Designing a nanobody against low molecular weight phosphotyrosine protein phosphatase

The target phosphatase sequence: RCLRAKMAEQAPKSVLFVCLGNICRSPIAEAVFRKLVTDQNVSDKWRIDSAATSTYEVGNPPDYRGQNCMKKHGVPMNHVARQVTKEDFVTFDYMLCMDESNLRDLTRKSHQVNNSKAKIELLGSYDPQKQLIIEDPYYGNESDFETVYQQCLRCCRAFLEKAH

The starting nanobody sequence: ELQLVESGGGLVQAGGSLTVSCAASGFTISEVNMHWSRQAPGKERELVATINVNGIIYYADTVKGRFTISRDNAKNTLYLQMNSLKPEDTAMYYCARVEVRRRREIYWGQGTQVTVSG

Modelled complex:
Amino acid sequence: RCLRAKMAEQAPKSVLFVCLGNICRSPIAEAVFRKLVTDQNVSDKWRIDSAATSTYEVGNPPDYRGQNCMKKHGVPMNHVARQVTKEDFVTFDYMLCMDESNLRDLTRKSHQVNNSKAKIELLGSYDPQKQLIIEDPYYGNESDFETVYQQCLRCCRAFLEKAH
Amino acid sequence: ELQLVESGGGLVQAGGSLTVSCAASGFTISEVNMHWSRQAPGKERELVATINVNGIIYYADTVKGRFTISRDNAKNTLYLQMNSLKPEDTAMYYCARVEVRRRREIYWGQGTQVTVSG
């Protein structure tokens, strides 16, 4: 059958957004990036997920303050917190994390994985405004979540432009 | 004083079943997120199963379908029912209390050994 003539198409790229608990920062980054690729009609070119370096919040949905923030901006967000696995280092092209503690943890874990392919970077390294660290808003307020959203938006736009 | 005491570990043949338990004191287990983790010799501790305050449960892919986490609030005790055990399930099993309200902390028990032969 001629329906299979498209088998040579390029495999999707993949990105995992990572933070400490996977309820405040990385779900926002995930949702923002998913909306960007959807709006540009390239969602079929990407696999997108988020995960935590810790077990604090595994099984929980995103923080309600983040949910409210994303609702105000019209960005769908649906996620259940999970921990980073060894398989993630082998299956994702990029692992983009939020702060230096995340980066340290991911780097250490990557050295324990054979054939790790993931590029581990700070998401904030893509920020045109040079705000390298996306601070954890967990013990903060709604304005801290808005700051995280704006940082993630700038960084994800820049990342998408560079990661063709 | 917060205490977590695991018990019920032992030697079991592959394909068998075992239930481990964690008696908690100094706090109420239904008011916090609780989990089981395990650590095999020479390996890092890994998450096995969680249950949060709302009763939402998560399982690691390696145990999903074989293990069941539960709690008995009257006895303030957390359980892990392990079925279809494999040699790779051999590990020290730890109960944990997760605190997130004021600061992020994990309180660990001393563990109970599960050994799967064959």

The site consists mostly of target loops. One stretch, T55 to P61, faces all three of the nanobody's binding loops (CDR1, CDR2 and CDR3), while target L20, D136, Y138 and Y139 meet CDR3. A target helix offers R108 and Q112 to the nanobody's framework.

All structures and outcomes here come from computation, not measurement. Residues are numbered sequentially along each chain, not by an antibody scheme. Every edit is in the binder, and each variant is built from and compared with the incumbent, the best design so far.

1. The edits are N to E at position 33 in CDR1 and V to L at position 100 in CDR3. Binder N33 grazes target Y56, E57 and N60; V100 rests on target Y56 and makes a backbone hydrogen bond to target Y139. The variant ranks far worse, with no reliable pose. Repulsion from target E57 or crowding by leucine could be responsible, but the two cannot be separated.

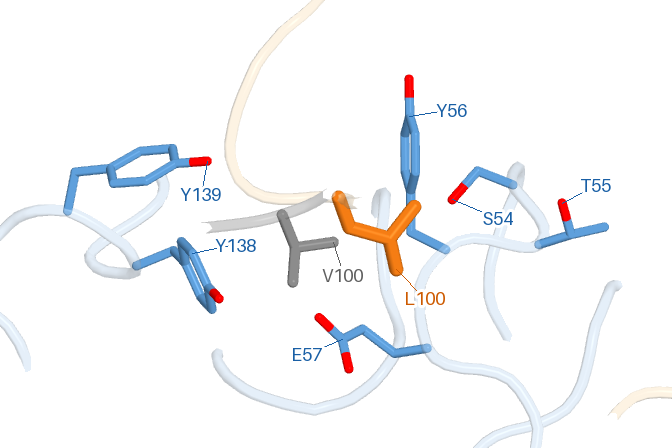
V to L at position 100, laid onto the earlier pose near target Y56, Y138 and Y139, with the old side chain gray, the new one orange and target residues blue. These views use one predicted model apiece and draw its polar contacts as dashes; some don't hold up in repeat predictions, and the text doesn't count them.

2. In CDR2, I to R at position 56 replaces a residue that only brushes target G59. This ranks better and becomes the incumbent. The arginine lies against target P61, and binder N52 gains a hydrogen bond to the backbone of target V58. The longer reach may help settle CDR2 on this loop.

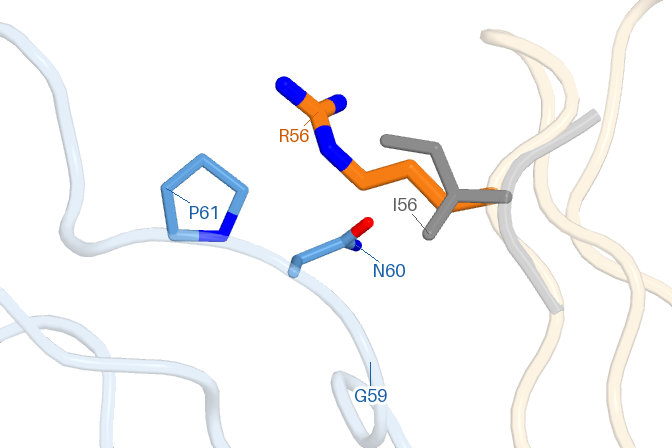
I to R at position 56, beside target G59, N60 and P61.

3. This variant combines R to K at position 56 with R to F at position 104 in CDR3. Binder R56 contacts target P61. Binder R104 lies against target L20, Y56 and Y138, with a salt bridge to D136 and a backbone hydrogen bond to Y139. The pair ranks far worse and cannot be placed with confidence. Losing the salt bridge is a plausible cause, though either edit may contribute.

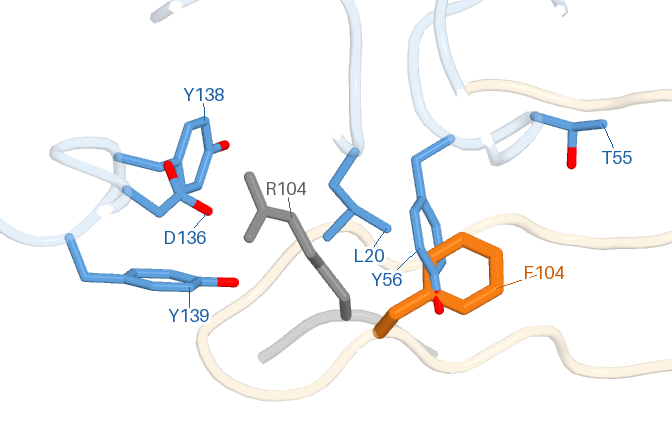
R to F at position 104, laid onto the earlier pose among target L20, Y56, D136 and Y138.

4. The edit T to M at position 50 changes a CDR2 residue that sits against target V58. It ranks worse. Methionine still meets that valine, and binder N52 gains packing against target N60, so the contacts do not explain the decline.

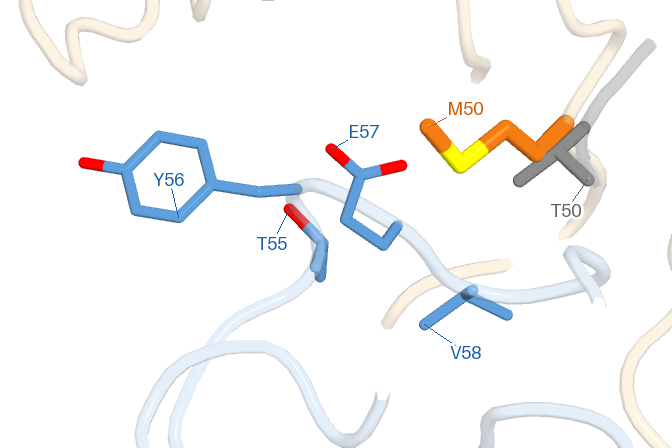
T to M at position 50, near target T55 and V58.

5. Next is N to Q at position 52, where the CDR2 asparagine hydrogen-bonds to target N60 and the backbone of target V58. The result ranks far worse, and no dependable pose emerges. Glutamine keeps the amide but adds a carbon, which probably carries the group past its partners.

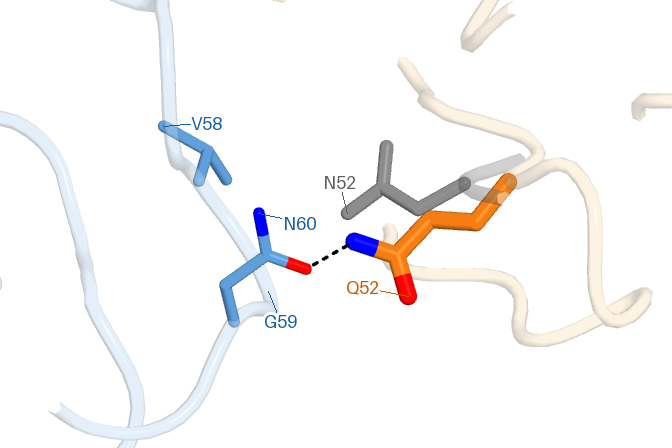
N to Q at position 52, with target V58, G59 and N60.

6. In CDR3, E to P at position 105 replaces a residue in only marginal contact with target Y56. The variant ranks far worse and has no trustworthy pose. Proline restricts the backbone and removes its amide hydrogen, so it may distort the loop next to binder R104.

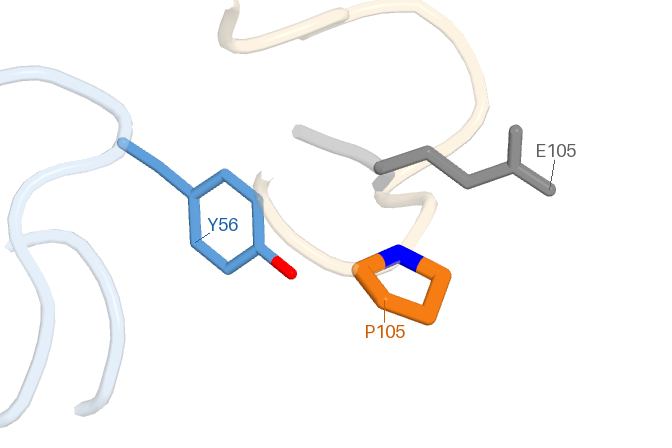
E to P at position 105, beside target Y56.

7. The edit is N to I at position 33, whose asparagine lightly touches target Y56, E57 and N60. It ranks far worse, leaving the pose uncertain. A branched hydrocarbon with no side-chain hydrogen bonding probably suits these polar neighbors poorly.

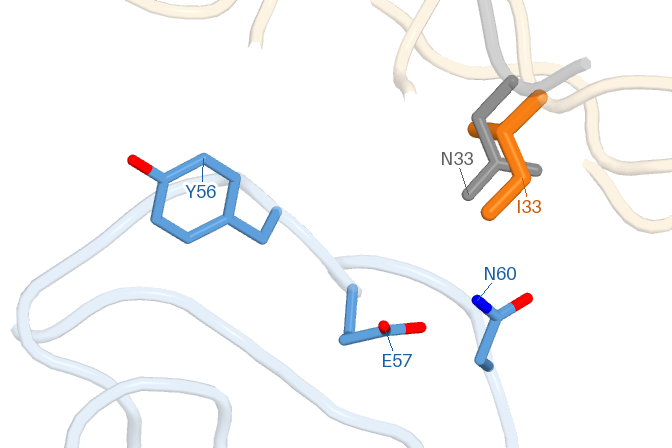
N to I at position 33, near target Y56, E57 and N60.

8. Here V to L at position 98 alters a CDR3 residue resting on target Y56. This ranks far worse, and the complex cannot be modelled confidently. Both side chains are hydrophobic, so leucine's extra size and different branching are the likely problem.

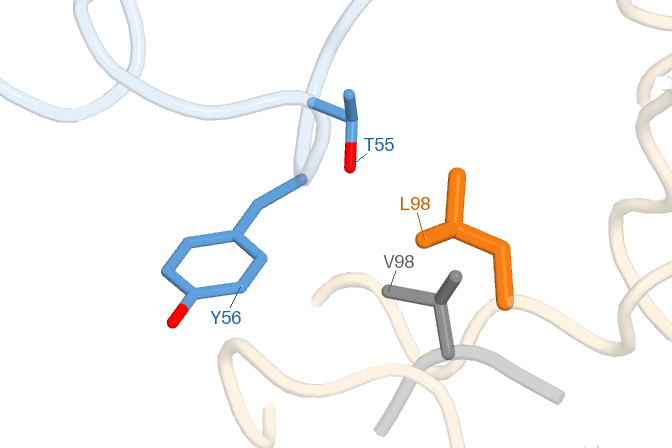
V to L at position 98, with target T55 and Y56.

9. Now R to F at position 104 is made alone. The arginine contacts target L20, Y56, Y138 and Y139 and pairs with target D136. The variant ranks worse. Phenylalanine packs against the first four and makes a backbone hydrogen bond to target Y56, but this apparently cannot replace the salt bridge. The decline is smaller than in variant 3, suggesting that lysine at position 56 adds to the damage there.

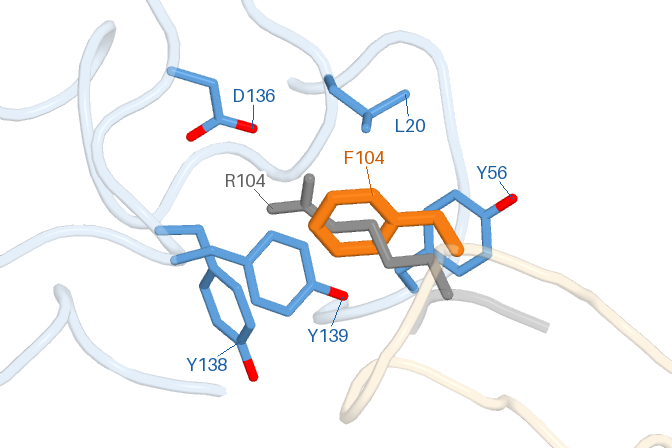
R to F at position 104, among target L20, Y56, D136, Y138 and Y139.

10. With R to G at position 103, the edited CDR3 residue is one that makes a backbone hydrogen bond to target Y139. The design ranks worse. That bond survives, and binder N54 gains one to target N60, so the contacts offer no explanation. Glycine may make the loop too flexible.

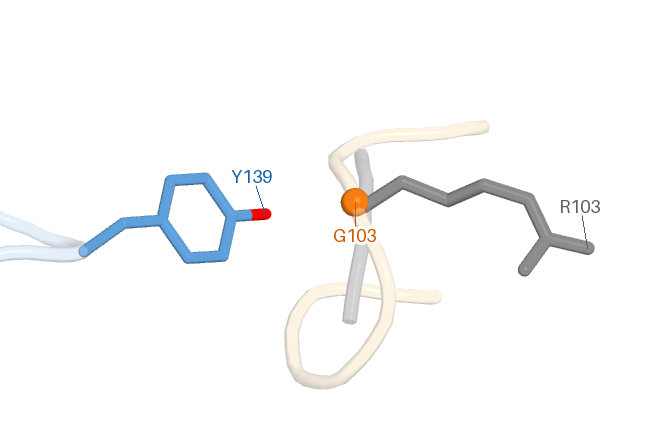
R to G at position 103, beside target Y139.

11. The edit V to F at position 98 puts an aromatic ring where valine meets target Y56. It ranks far worse, without a credible pose. Together with the leucine result, this suggests little room beyond what valine fills.

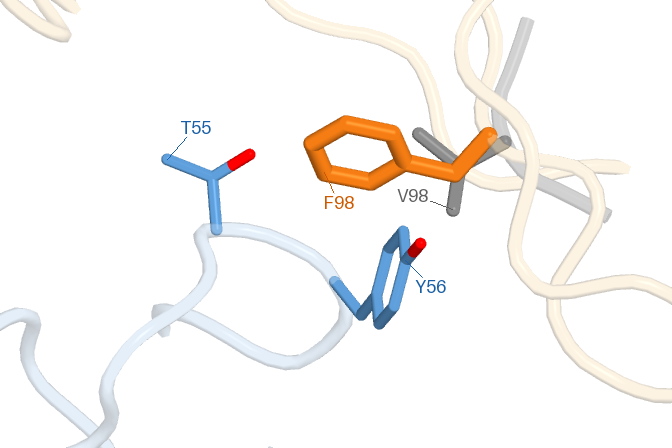
V to F at position 98, with target T55 and Y56.

12. Two edits come together: N to Q at position 33 and E to Y at position 105. Both old residues skim target Y56, and N33 also grazes target E57 and N60. The variant ranks better, and both edits enter the incumbent. Binder Q33 hydrogen-bonds to target N60, while Y105 still makes little contact. Binder H35 gains packing against target T55 and binder Y58 against target G59, although N52 loses its bond to the target V58 backbone. Glutamine's reach is a plausible benefit, but neither edit is tested alone.

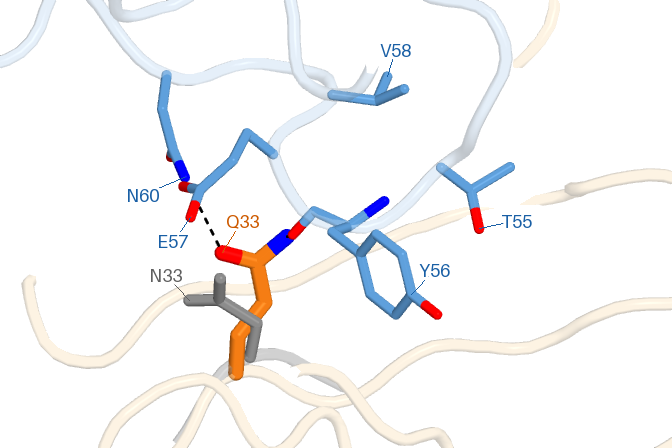
N to Q at position 33, near target Y56, E57, V58 and N60.

13. This variant pairs N to M at position 52 with R to L at position 101 in CDR3. Binder N52 hydrogen-bonds to target N60, and R101 just reaches target Y139. It ranks far worse and yields no reliable pose. Removing the amide is a likely cause, consistent with variant 5, though the leucine may also matter.

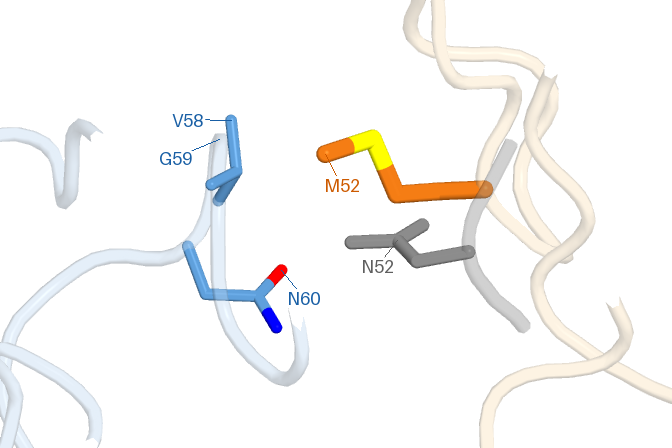
N to M at position 52, with target V58, G59 and N60.

14. The CDR2 edits are R to T at position 56 and Y to F at position 58. In the incumbent, binder R56 only brushes target G59 and P61, while binder Y58 covers target V58 and G59. The variant ranks about the same, so the incumbent stays. Phenylalanine keeps both contacts, threonine grazes target G59, and binder H35 loses its packing against target T55. Unless the edits offset each other, the ring at position 58 seems to matter more than its hydroxyl.

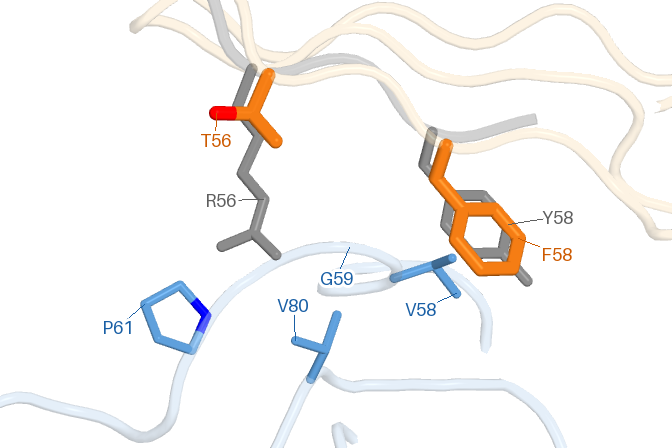
Y to F at position 58 and R to T at position 56, near target V58, G59 and P61.

15. In CDR1, H to Y at position 35 replaces a histidine lying against target T55. This ranks far worse. Tyrosine keeps that contact, but framework residue E44 loses its hydrogen bond to target Q112. The larger ring may shift how the nanobody sits, since one lost bond hardly explains so large a decline.

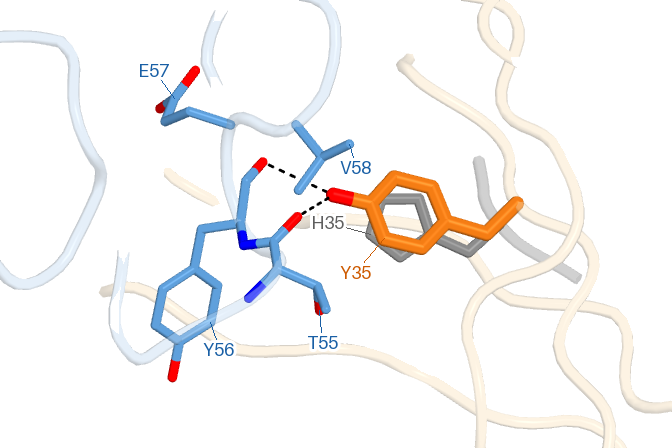
H to Y at position 35, beside target T55, Y56 and V58.

16. The edits are R to L at position 56 and V to F at position 100. Binder R56 lightly touches target G59 and P61; V100 now rests on target Y138 and retains its backbone bond to target Y139. The combination ranks far worse, with no convincing pose. Phenylalanine may crowd the target tyrosines, but its effect is not isolated.

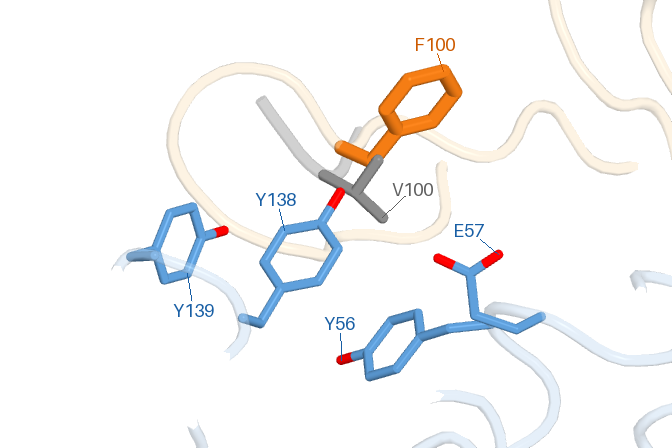
V to F at position 100, near target Y56, Y138 and Y139.

17. Here V to M at position 100 accompanies Y to W at position 105. The valine contacts target Y138 and Y139, and the tyrosine skims target Y56. The variant ranks far worse. Methionine keeps valine's contacts and adds target E57, while tryptophan remains peripheral. The contacts do not account for the result, though added bulk at either position could.

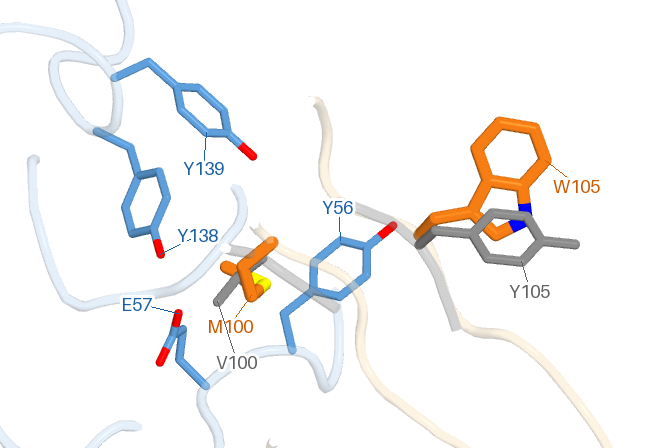
V to M at position 100 and Y to W at position 105, with target Y56, E57, Y138 and Y139.

18. The edit is V to T at position 100, where valine packs against target Y138 and makes a backbone bond to target Y139. It ranks better and becomes the incumbent. Threonine keeps both interactions, adds packing against target Y56 and hydrogen-bonds to target Y138. It probably benefits from supplying a hydroxyl within nearly the same shape as valine.

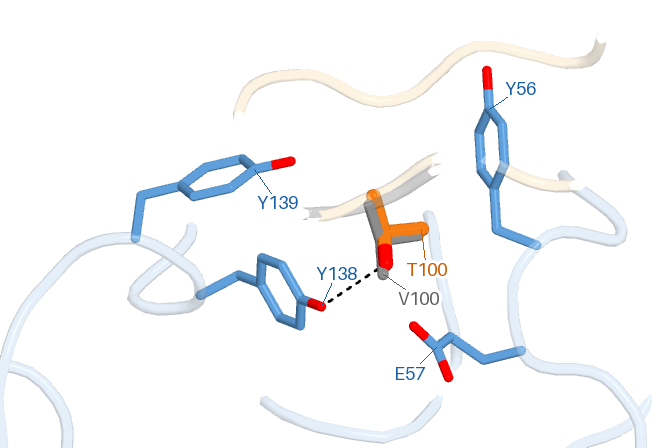
V to T at position 100, near target Y56, Y138 and Y139.

Variant 18 is the best design overall, ranking far better than the start, with a confidently predicted interface. It carries N to Q at position 33, I to R at position 56, V to T at position 100 and E to Y at position 105.

Its sequence: ELQLVESGGGLVQAGGSLTVSCAASGFTISEVQMHWSRQAPGKERELVATINVNGRIYYADTVKGRFTISRDNAKNTLYLQMNSLKPEDTAMYYCARVETRRRRYIYWGQGTQVTVSG

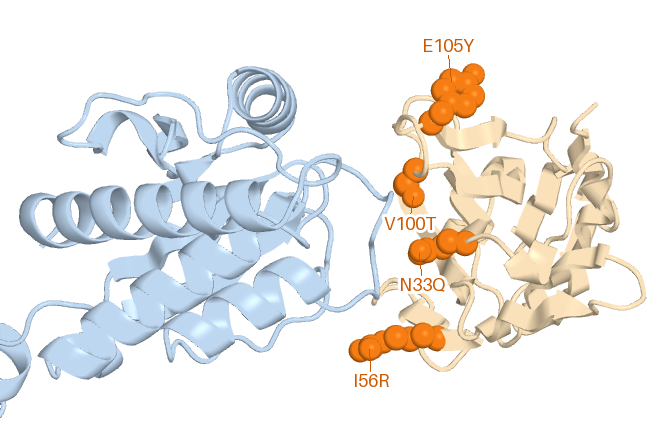
The final complex, with the target pale blue, the binder pale orange and side chains that differ from the start as orange spheres.

Against this target, the predictions favor a CDR3 fitted closely around target Y56, Y138 and Y139. Binder V98, T100 and I106 supply compact, branched side chains against target Y56, with threonine adding a hydrogen bond to target Y138. Position 104 favors arginine, which combines packing with a salt bridge to target D136. Binder positions 100, 103 and 104 all make backbone hydrogen bonds to target Y139.

Along the target's T55 to P61 loop, the predictions favor neutral amides of suitable length facing N60: asparagine at binder position 52 and, in combination with Y105, glutamine at 33. Binder H35 bonds to the backbone of target T55, while L47, T50 and an aromatic ring at position 58 surround target V58. Arginine improves on isoleucine at binder position 56 but does not appear essential. Binder E44 links to target R108 and Q112, although it, like L47 and I106, is never edited.

The predictions disfavor larger side chains at binder positions 35, 50, 52 and 98, and probably at 100, where bulkier residues appear only alongside other edits. They also disfavor isoleucine at 33, trading the charge at 104 for a ring, glycine at 103 and proline at 105. Overall, they favor keeping the existing shape and placing polar groups precisely over adding hydrophobic bulk.